# Tuning a minibinder against a tetrapyrrole methylase domain

The target is a tetrapyrrole methylase domain-containing protein: MFRNKVYIVGVGPGSPKYLTREAEEAIREASVIVGWELDLLPARHLIDGKKIYLQNVKNYVQVAETAAKEARKSNETVAVLRIGDPCISSGLDGLLKVFPDFEVRIVSGISSIQLAAAAAQINIDESVLISFHDGGDDFEKKRRFMLDGLNQNRHLIILTGPDLGPKEAAIYLTNNGISEITPAIVCENLALSDEKISRGTLQDMAAKQFSWRSVMVVI

The starting binder has 64 residues: MKGEIALVFPAYTEDGDDPFIVATFDYDSDMTLEEFKKLFDENGASDYYSDEEIERIFSFFSER

Modelled complex:
Amino acid sequence: MFRNKVYIVGVGPGSPKYLTREAEEAIREASVIVGWELDLLPARHLIDGKKIYLQNVKNYVQVAETAAKEARKSNETVAVLRIGDPCISSGLDGLLKVFPDFEVRIVSGISSIQLAAAAAQINIDESVLISFHDGGDDFEKKRRFMLDGLNQNRHLIILTGPDLGPKEAAIYLTNNGISEITPAIVCENLALSDEKISRGTLQDMAAKQFSWRSVMVVI
Amino acid sequence: MKGEIALVFPAYTEDGDDPFIVATFDYDSDMTLEEFKKLFDENGASDYYSDEEIERIFSFFSER
Repeated sequence: MFRNKVYIVGVGPGSPKYLTREAEEAIREASVIVGWELDLLPARHLIDGKKIYLQNVKNYVQVAETAAKEARKSNETVAVLRIGDPCISSGLDGLLKVFPDFEVRIVSGISSIQLAAAAAQINIDESVLISFHDGGDDFEKKRRFMLDGLNQNRHLIILTGPDLGPKEAAIYLTNNGISEITPAIVCENLALSDEKISRGTLQDMAAKQFSWRSVMVVI
Repeated sequence: MKGEIALVFPAYTEDGDDPFIVATFDYDSDMTLEEFKKLFDENGASDYYSDEEIERIFSFFSER
């Protein structure tokens, strides 16, 4: 009762139609909204009239900390919005550190991972999920993990990133013994107006340029 | 869309200690881009936010 509440809300991959009822309820309850404009977009119709703390890459932590500080003073409920699902490449660990004295509720959202698996017509539980969305010291381990997954007859669902785009992933896999004719799908901007799904083989993907903000499925 | 935007950015100080400024202003989707940029300037945020960032934020609030 003396603790503020924070919802960390998955708003789906882009279109408002993917908002869950639980996400809508959490956003309506909150008086304070935190997020980058892209994170807020699917829920734009729900945040009118609210106080919005805008994040960017330079002030990400400081914005959330400021919102938490002000919400403590006023006993306000905060909703931190995240594109897709908060448990996937969305800075969850950092957010949890901002709100240690809040009752934290994570609200699931439809992830681009789910949409990519649907487009590829594969079972997610027969896949290995690997994210290159945030660069880091484990880059080489992640690349090797792609090989290990395929060598154990698992599909790959890859969140590509600035250090490894779909072309570079395809080149790495084929250079390391994976067949060039292995089926692959690259999904750019899923659930947005400029959505583009490219279907082919690793050889096809190695010959094309893609947005590094993609979901690549290797079947 | 109408509401309140809160911006958080570092302030320059003589001691090299950069406390964060919290600047809030009302927004209205009927604003022009020029009016929106002026709000950033008047709140001291324009040195921290690039024109591209301000335009992207404007597009979100104005649907333009």

The binder's first strand pairs with the target's Lys50–Leu54 strand through backbone hydrogen bonds. On one side, the binder's second helix meets target Glu37, Leu40, Leu41, Arg44 and Ile47. On the other, its second strand faces target Gln62 and Thr66, while a binder loop reaches target Lys58 and Asn59.

Every structure and binding outcome here comes from computation, not experiment. Each mutant is compared with the baseline, the best design so far.

## 1. What does Tyr49→Leu do?

Predicted binding is reduced. Tyr49, in a binder loop, hydrogen-bonds to target Asn59, whereas the leucine mutant cannot be placed reliably on the target. Leucine's side chain cannot form that bond, which may explain the loss. Tyr49 stays.

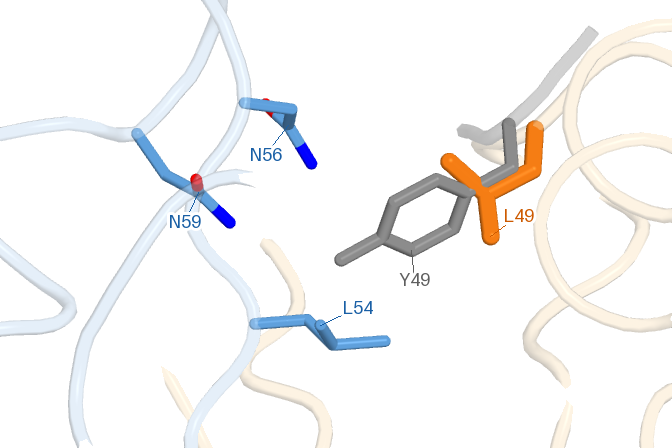
Tyr49→Leu, with the old side chain in gray, the new one in orange, and target Leu54, Asn56 and Asn59 in blue. Each close-up shows one of several predicted models, with close polar atoms joined by dashes; the text counts only contacts that most of the models share.

## 2. How do Glu4→Asn and Phe60→Ala fare together?

The pair is predicted to be neutral and is not kept. In the binder's first strand, Asn4 preserves the backbone bonds to target Lys50 and Ile52.

In the second helix, binder Phe60 rests against target Glu37, Leu40, Leu41, Arg44 and Ile47. Alanine retains only the Glu37 and Leu41 contacts and a backbone bond to Arg44. Binder Phe61 now reaches target Leu40, perhaps compensating for the missing ring.

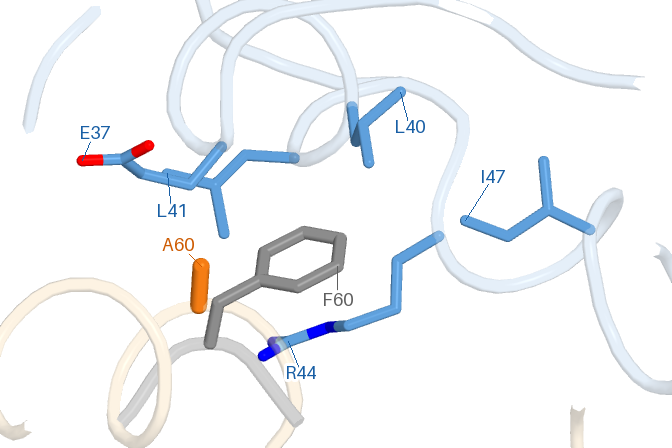
Phe60→Ala beside target Glu37, Leu40, Leu41, Arg44 and Ile47.

## 3. What happens with Tyr49→His?

This change is predicted to be deleterious and is dropped. Histidine can form hydrogen bonds, yet it loses the one to target Asn59 and finds no lasting partner. Binder Tyr48 also loses its backbone bond to target Lys58, and binder Val8 its contact with target Gln62. Taken with the leucine result, this suggests that tyrosine's reach and hydroxyl help seat the loop.

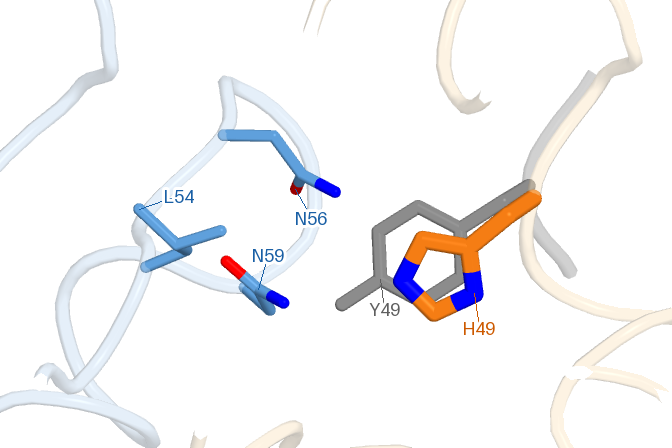
Tyr49→His near target Leu54, Asn56 and Asn59.

## 4. What is the effect of Phe60→Asp?

Predicted binding is greatly reduced, and no dependable bound arrangement emerges. Aspartate would put a negative charge where the binder's ring covered target Leu40, Leu41 and Ile47, close to the target's acidic Glu37. Burying that charge probably costs more than simply trimming the ring. The baseline stands.

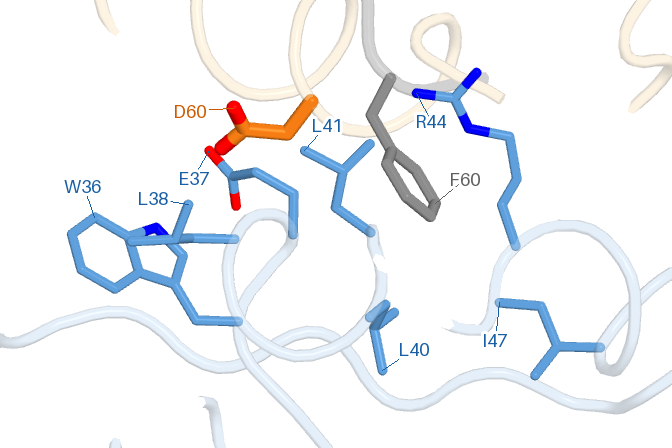
Phe60→Asp overlaid on the baseline pose, among target residues including Glu37, Leu40, Leu41, Arg44 and Ile47.

## 5. Where does Val22→Leu lead?

Predicted binding is improved. On the binder's second strand, Val22 touches target Thr66; leucine keeps that contact and extends to target Glu70. The longer nonpolar side chain seems to cover more of this helix, outweighing the contacts that binder Ile5 and Leu7 lose with target Leu54. Leu22 joins the baseline.

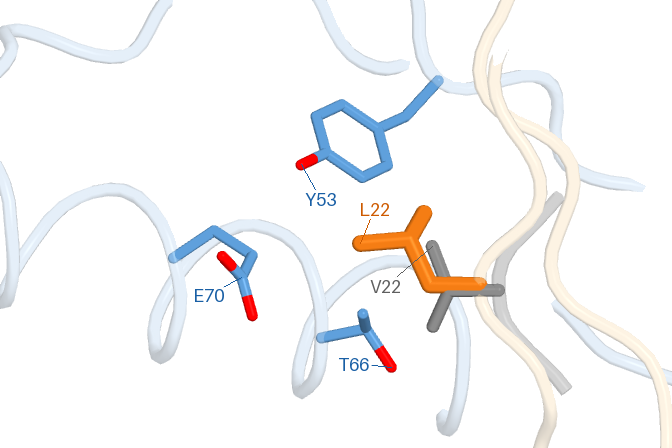
Val22→Leu with target Tyr53, Thr66 and Glu70.

## 6. How does Gly3→Asn fare?

It is predicted to be strongly deleterious. Gly3, in the binder's pairing strand, only grazes target Gly49 and Lys50, but with asparagine the binder's placement becomes uncertain. Those faint contacts do not explain so large an effect. There may be no room for a side chain, or the backbone may need a shape that favors glycine, which is retained.

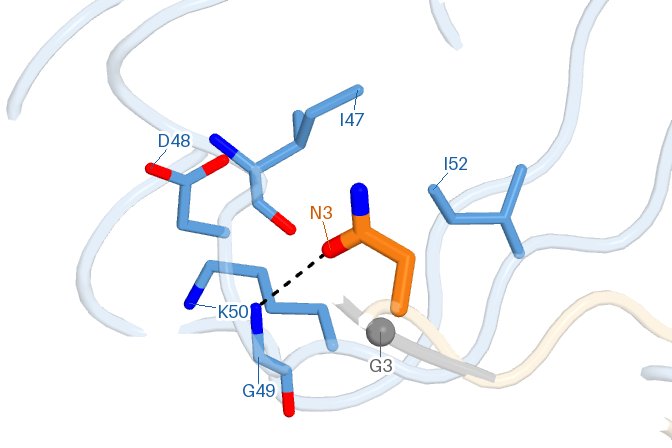
Gly3→Asn alongside target Ile47, Asp48, Gly49, Lys50 and Ile52.

## 7. What comes of Glu53→Arg?

Predicted binding is reduced, so Glu53 remains. In the binder's second helix, glutamate merely brushes target Asn56 and Lys58. Arginine lies against target Trp36, forms a salt bridge with Glu37, and hydrogen-bonds to Asn56 and the Gln55 backbone.

Binder Ile5 and Leu7 also regain target Leu54. However, binder Tyr48 lets go of target Lys58, and binder Val8 of target Gln62. The new contacts may come at the expense of more valuable ones.

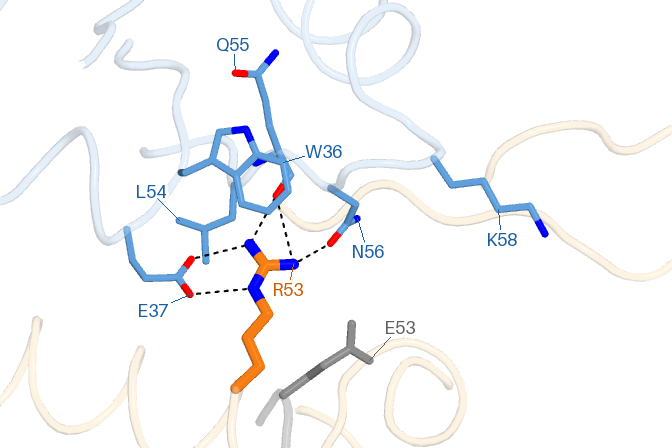
Glu53→Arg amid target Trp36, Glu37, Gln55, Asn56 and Lys58.

## 8. What does Phe60→Lys do?

The mutant shows sharply reduced predicted binding and is discarded. Phenylalanine's contacts with the target helix give way to an uncertain complex. Lysine could in principle pair with target Glu37, but both signs of charge now fare badly here, suggesting that the nonpolar surface of target Leu40, Leu41 and Ile47 matters more.

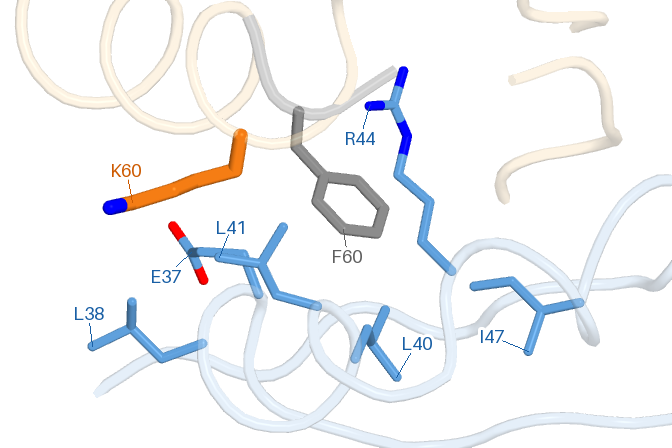
Phe60→Lys facing target Glu37, Leu40, Leu41, Arg44 and Ile47.

## 9. What happens with Phe20→Trp and Tyr27→Trp?

Together, these second-strand changes are predicted to be beneficial, and both enter the baseline. Binder Phe20 contacts target Gln62, and tryptophan's broader ring spans both Gln62 and Asn59. Binder position 27 has no persistent contact just before or after the change. Elsewhere, binder Glu53 gains a hydrogen bond to target Asn56, while binder Met1 leaves target Ile47. Wider coverage is a plausible cause, but neither change is tested alone.

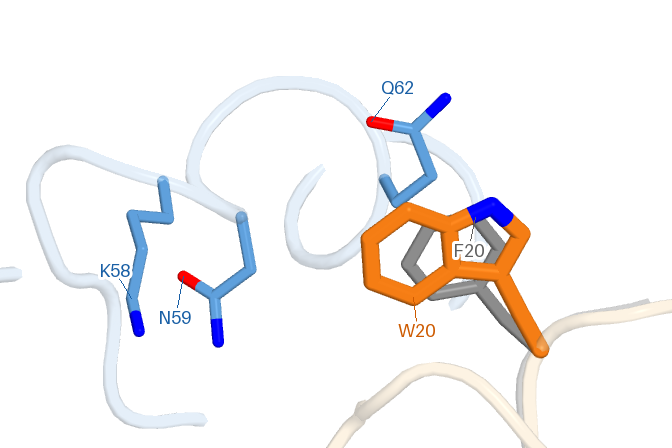
Phe20→Trp next to target Lys58, Asn59 and Gln62.

## 10. What is the effect of Glu63→Gly?

Predicted binding is improved, and Gly63 is carried forward. In the binder's tail, Glu63 makes a backbone hydrogen bond to target Arg44, which glycine only skims. The gains lie elsewhere: binder Trp27 and Phe61 settle against target Ile47, and binder Leu7 against target Leu54. A more flexible tail may let these hydrophobic groups fit together.

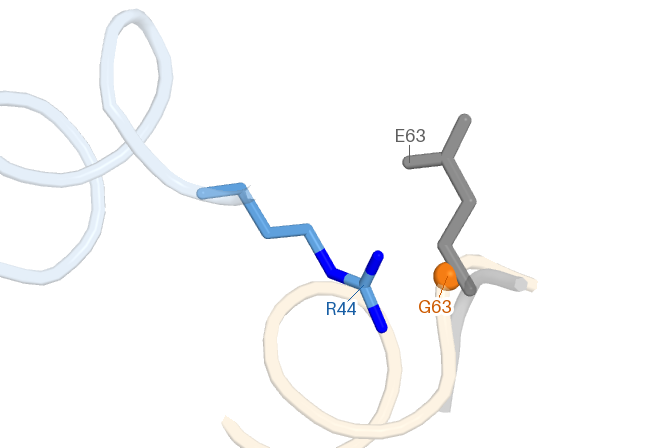
Glu63→Gly near target Arg44.

## 11. How do Tyr48→Glu and Phe60→Gln fare together?

The combination is predicted to be highly deleterious and is set aside. In the binder loop, Glu48 keeps the backbone bond to target Lys58 and trades ring packing for a salt bridge. Binder Gln60 keeps target Glu37 and the backbone bond to Arg44, but gives up Leu40, Leu41 and Ile47. Binder Trp27 and Phe61 lose target Ile47 too, although Phe61 gains Leu40. This fits a patch that disfavors polar groups, though either change could contribute.

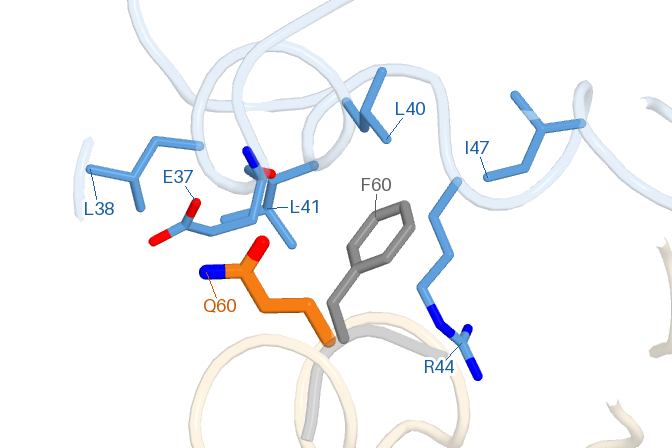
Phe60→Gln with target Glu37, Leu40, Leu41, Arg44 and Ile47.

## 12. What comes of Lys2→Ser and Phe9→Val?

Predicted binding is greatly reduced, so neither first-strand change is kept. Binder Ser2 preserves the backbone bonds to target Asp48 and Gly49 and adds a hydrogen bond to Asp48. Neither residue at binder position 9 consistently touches the target.

Despite some gains elsewhere, binder Met1 loses target Asp48, and binder Trp27 and Phe61 lose target Ile47. Phe9 might support the binder's own fold, but the contacts do not establish the cause.

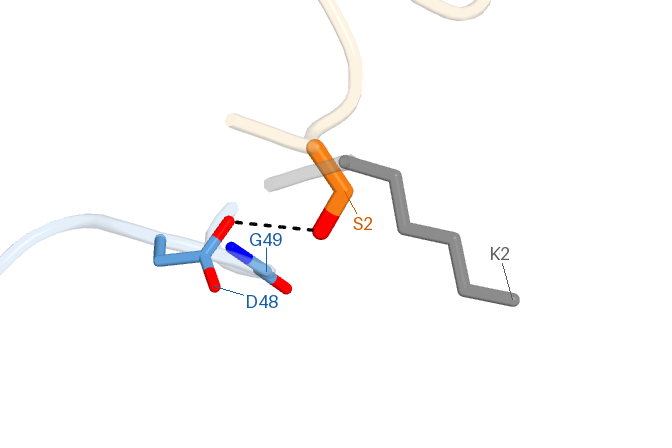
Lys2→Ser beside target Asp48 and Gly49.

## 13. Where does Tyr48→His lead?

Predicted binding is essentially unchanged, and the baseline keeps tyrosine. Histidine maintains the binder loop's backbone bond to target Lys58 but no longer leans against that residue, suggesting that this packing contributes little.

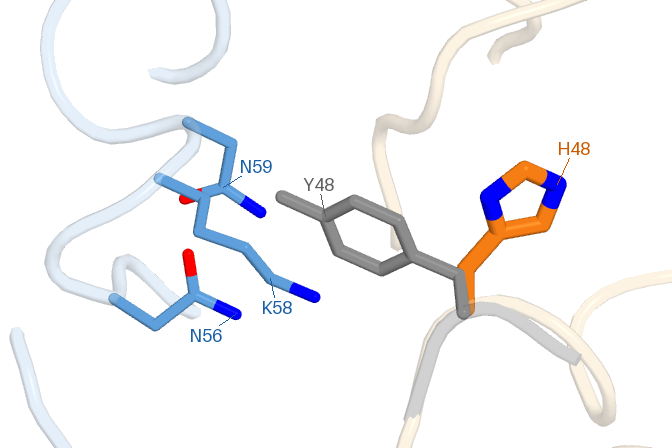
Tyr48→His near target Asn56, Lys58 and Asn59.

## 14. What does Ser59→Arg do?

The change is predicted to be neutral and is not adopted. Neither side chain engages the target steadily from this spot on the binder's second helix, which probably explains the tolerance. Binder Arg56 gains packing against target Glu37, to no evident benefit.

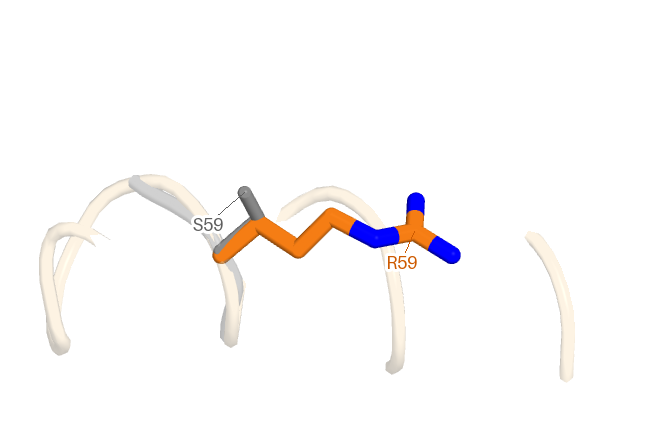
Ser59→Arg, with no target residue close enough to show.

## 15. What happens with Asp18→Glu and Lys37→Arg?

They leave predicted binding about unchanged, and the baseline holds. Binder position 18 lies in a loop and position 37 in the first helix. Both keep their charge and remain without a regular target partner. Binder Leu7 slips off target Leu54, apparently at little cost.

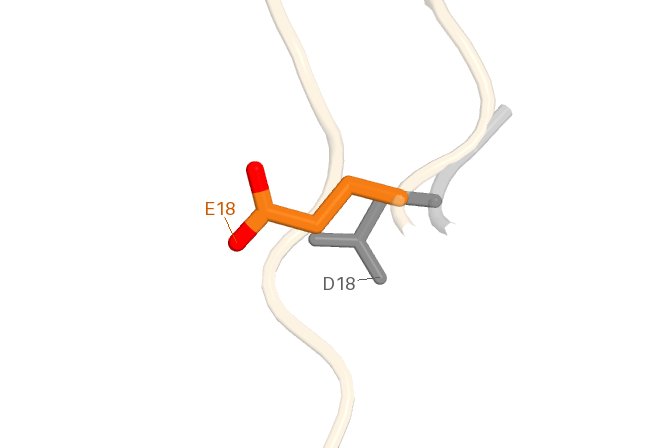
Asp18→Glu, with no target residue near enough to draw.

## What does this target want from a binder?

The best design combines Val22→Leu, Phe20→Trp, Tyr27→Trp and Glu63→Gly, and its predicted binding is greatly improved over the start, with a confidently modelled interface.

Its sequence is: MKGEIALVFPAYTEDGDDPWILATFDWDSDMTLEEFKKLFDENGASDYYSDEEIERIFSFFSGR

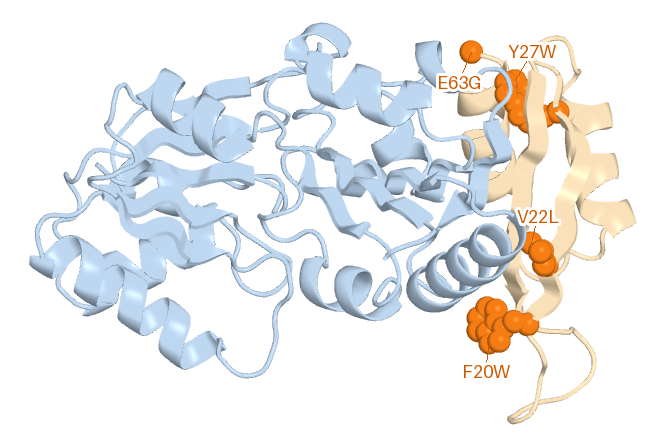
The final complex, with the target in pale blue, the binder in pale orange, and side chains that differ from the start as orange spheres.

The predictions favor a strand that pairs with the target through the backbones of binder residues 2, 4 and 6, with glycine at position 3. Beside it, they favor hydrophobic side chains covering the target's Asn59–Glu70 stretch, as binder Val8, Trp20 and Leu22 do.

Across the strand, binder Trp27, Ile57, Phe60 and Phe61 supply nonpolar cover for target Leu40, Leu41, Ile47, Ile52 and Leu54, perhaps helped by a flexible Gly63 in the tail. Polar links complete the interface, joining binder Arg56 to target Glu37, binder Glu53 to target Asn56, and the backbone of binder Tyr48 to target Lys58.

Binder position 60 is best kept nonpolar: alanine is tolerated in a paired change, whereas either charge is strongly disfavored. The predictions also argue against leucine or histidine in place of binder Tyr49, asparagine at 3, Ser2 combined with Val9, and arginine at 53, despite the new contacts that arginine makes.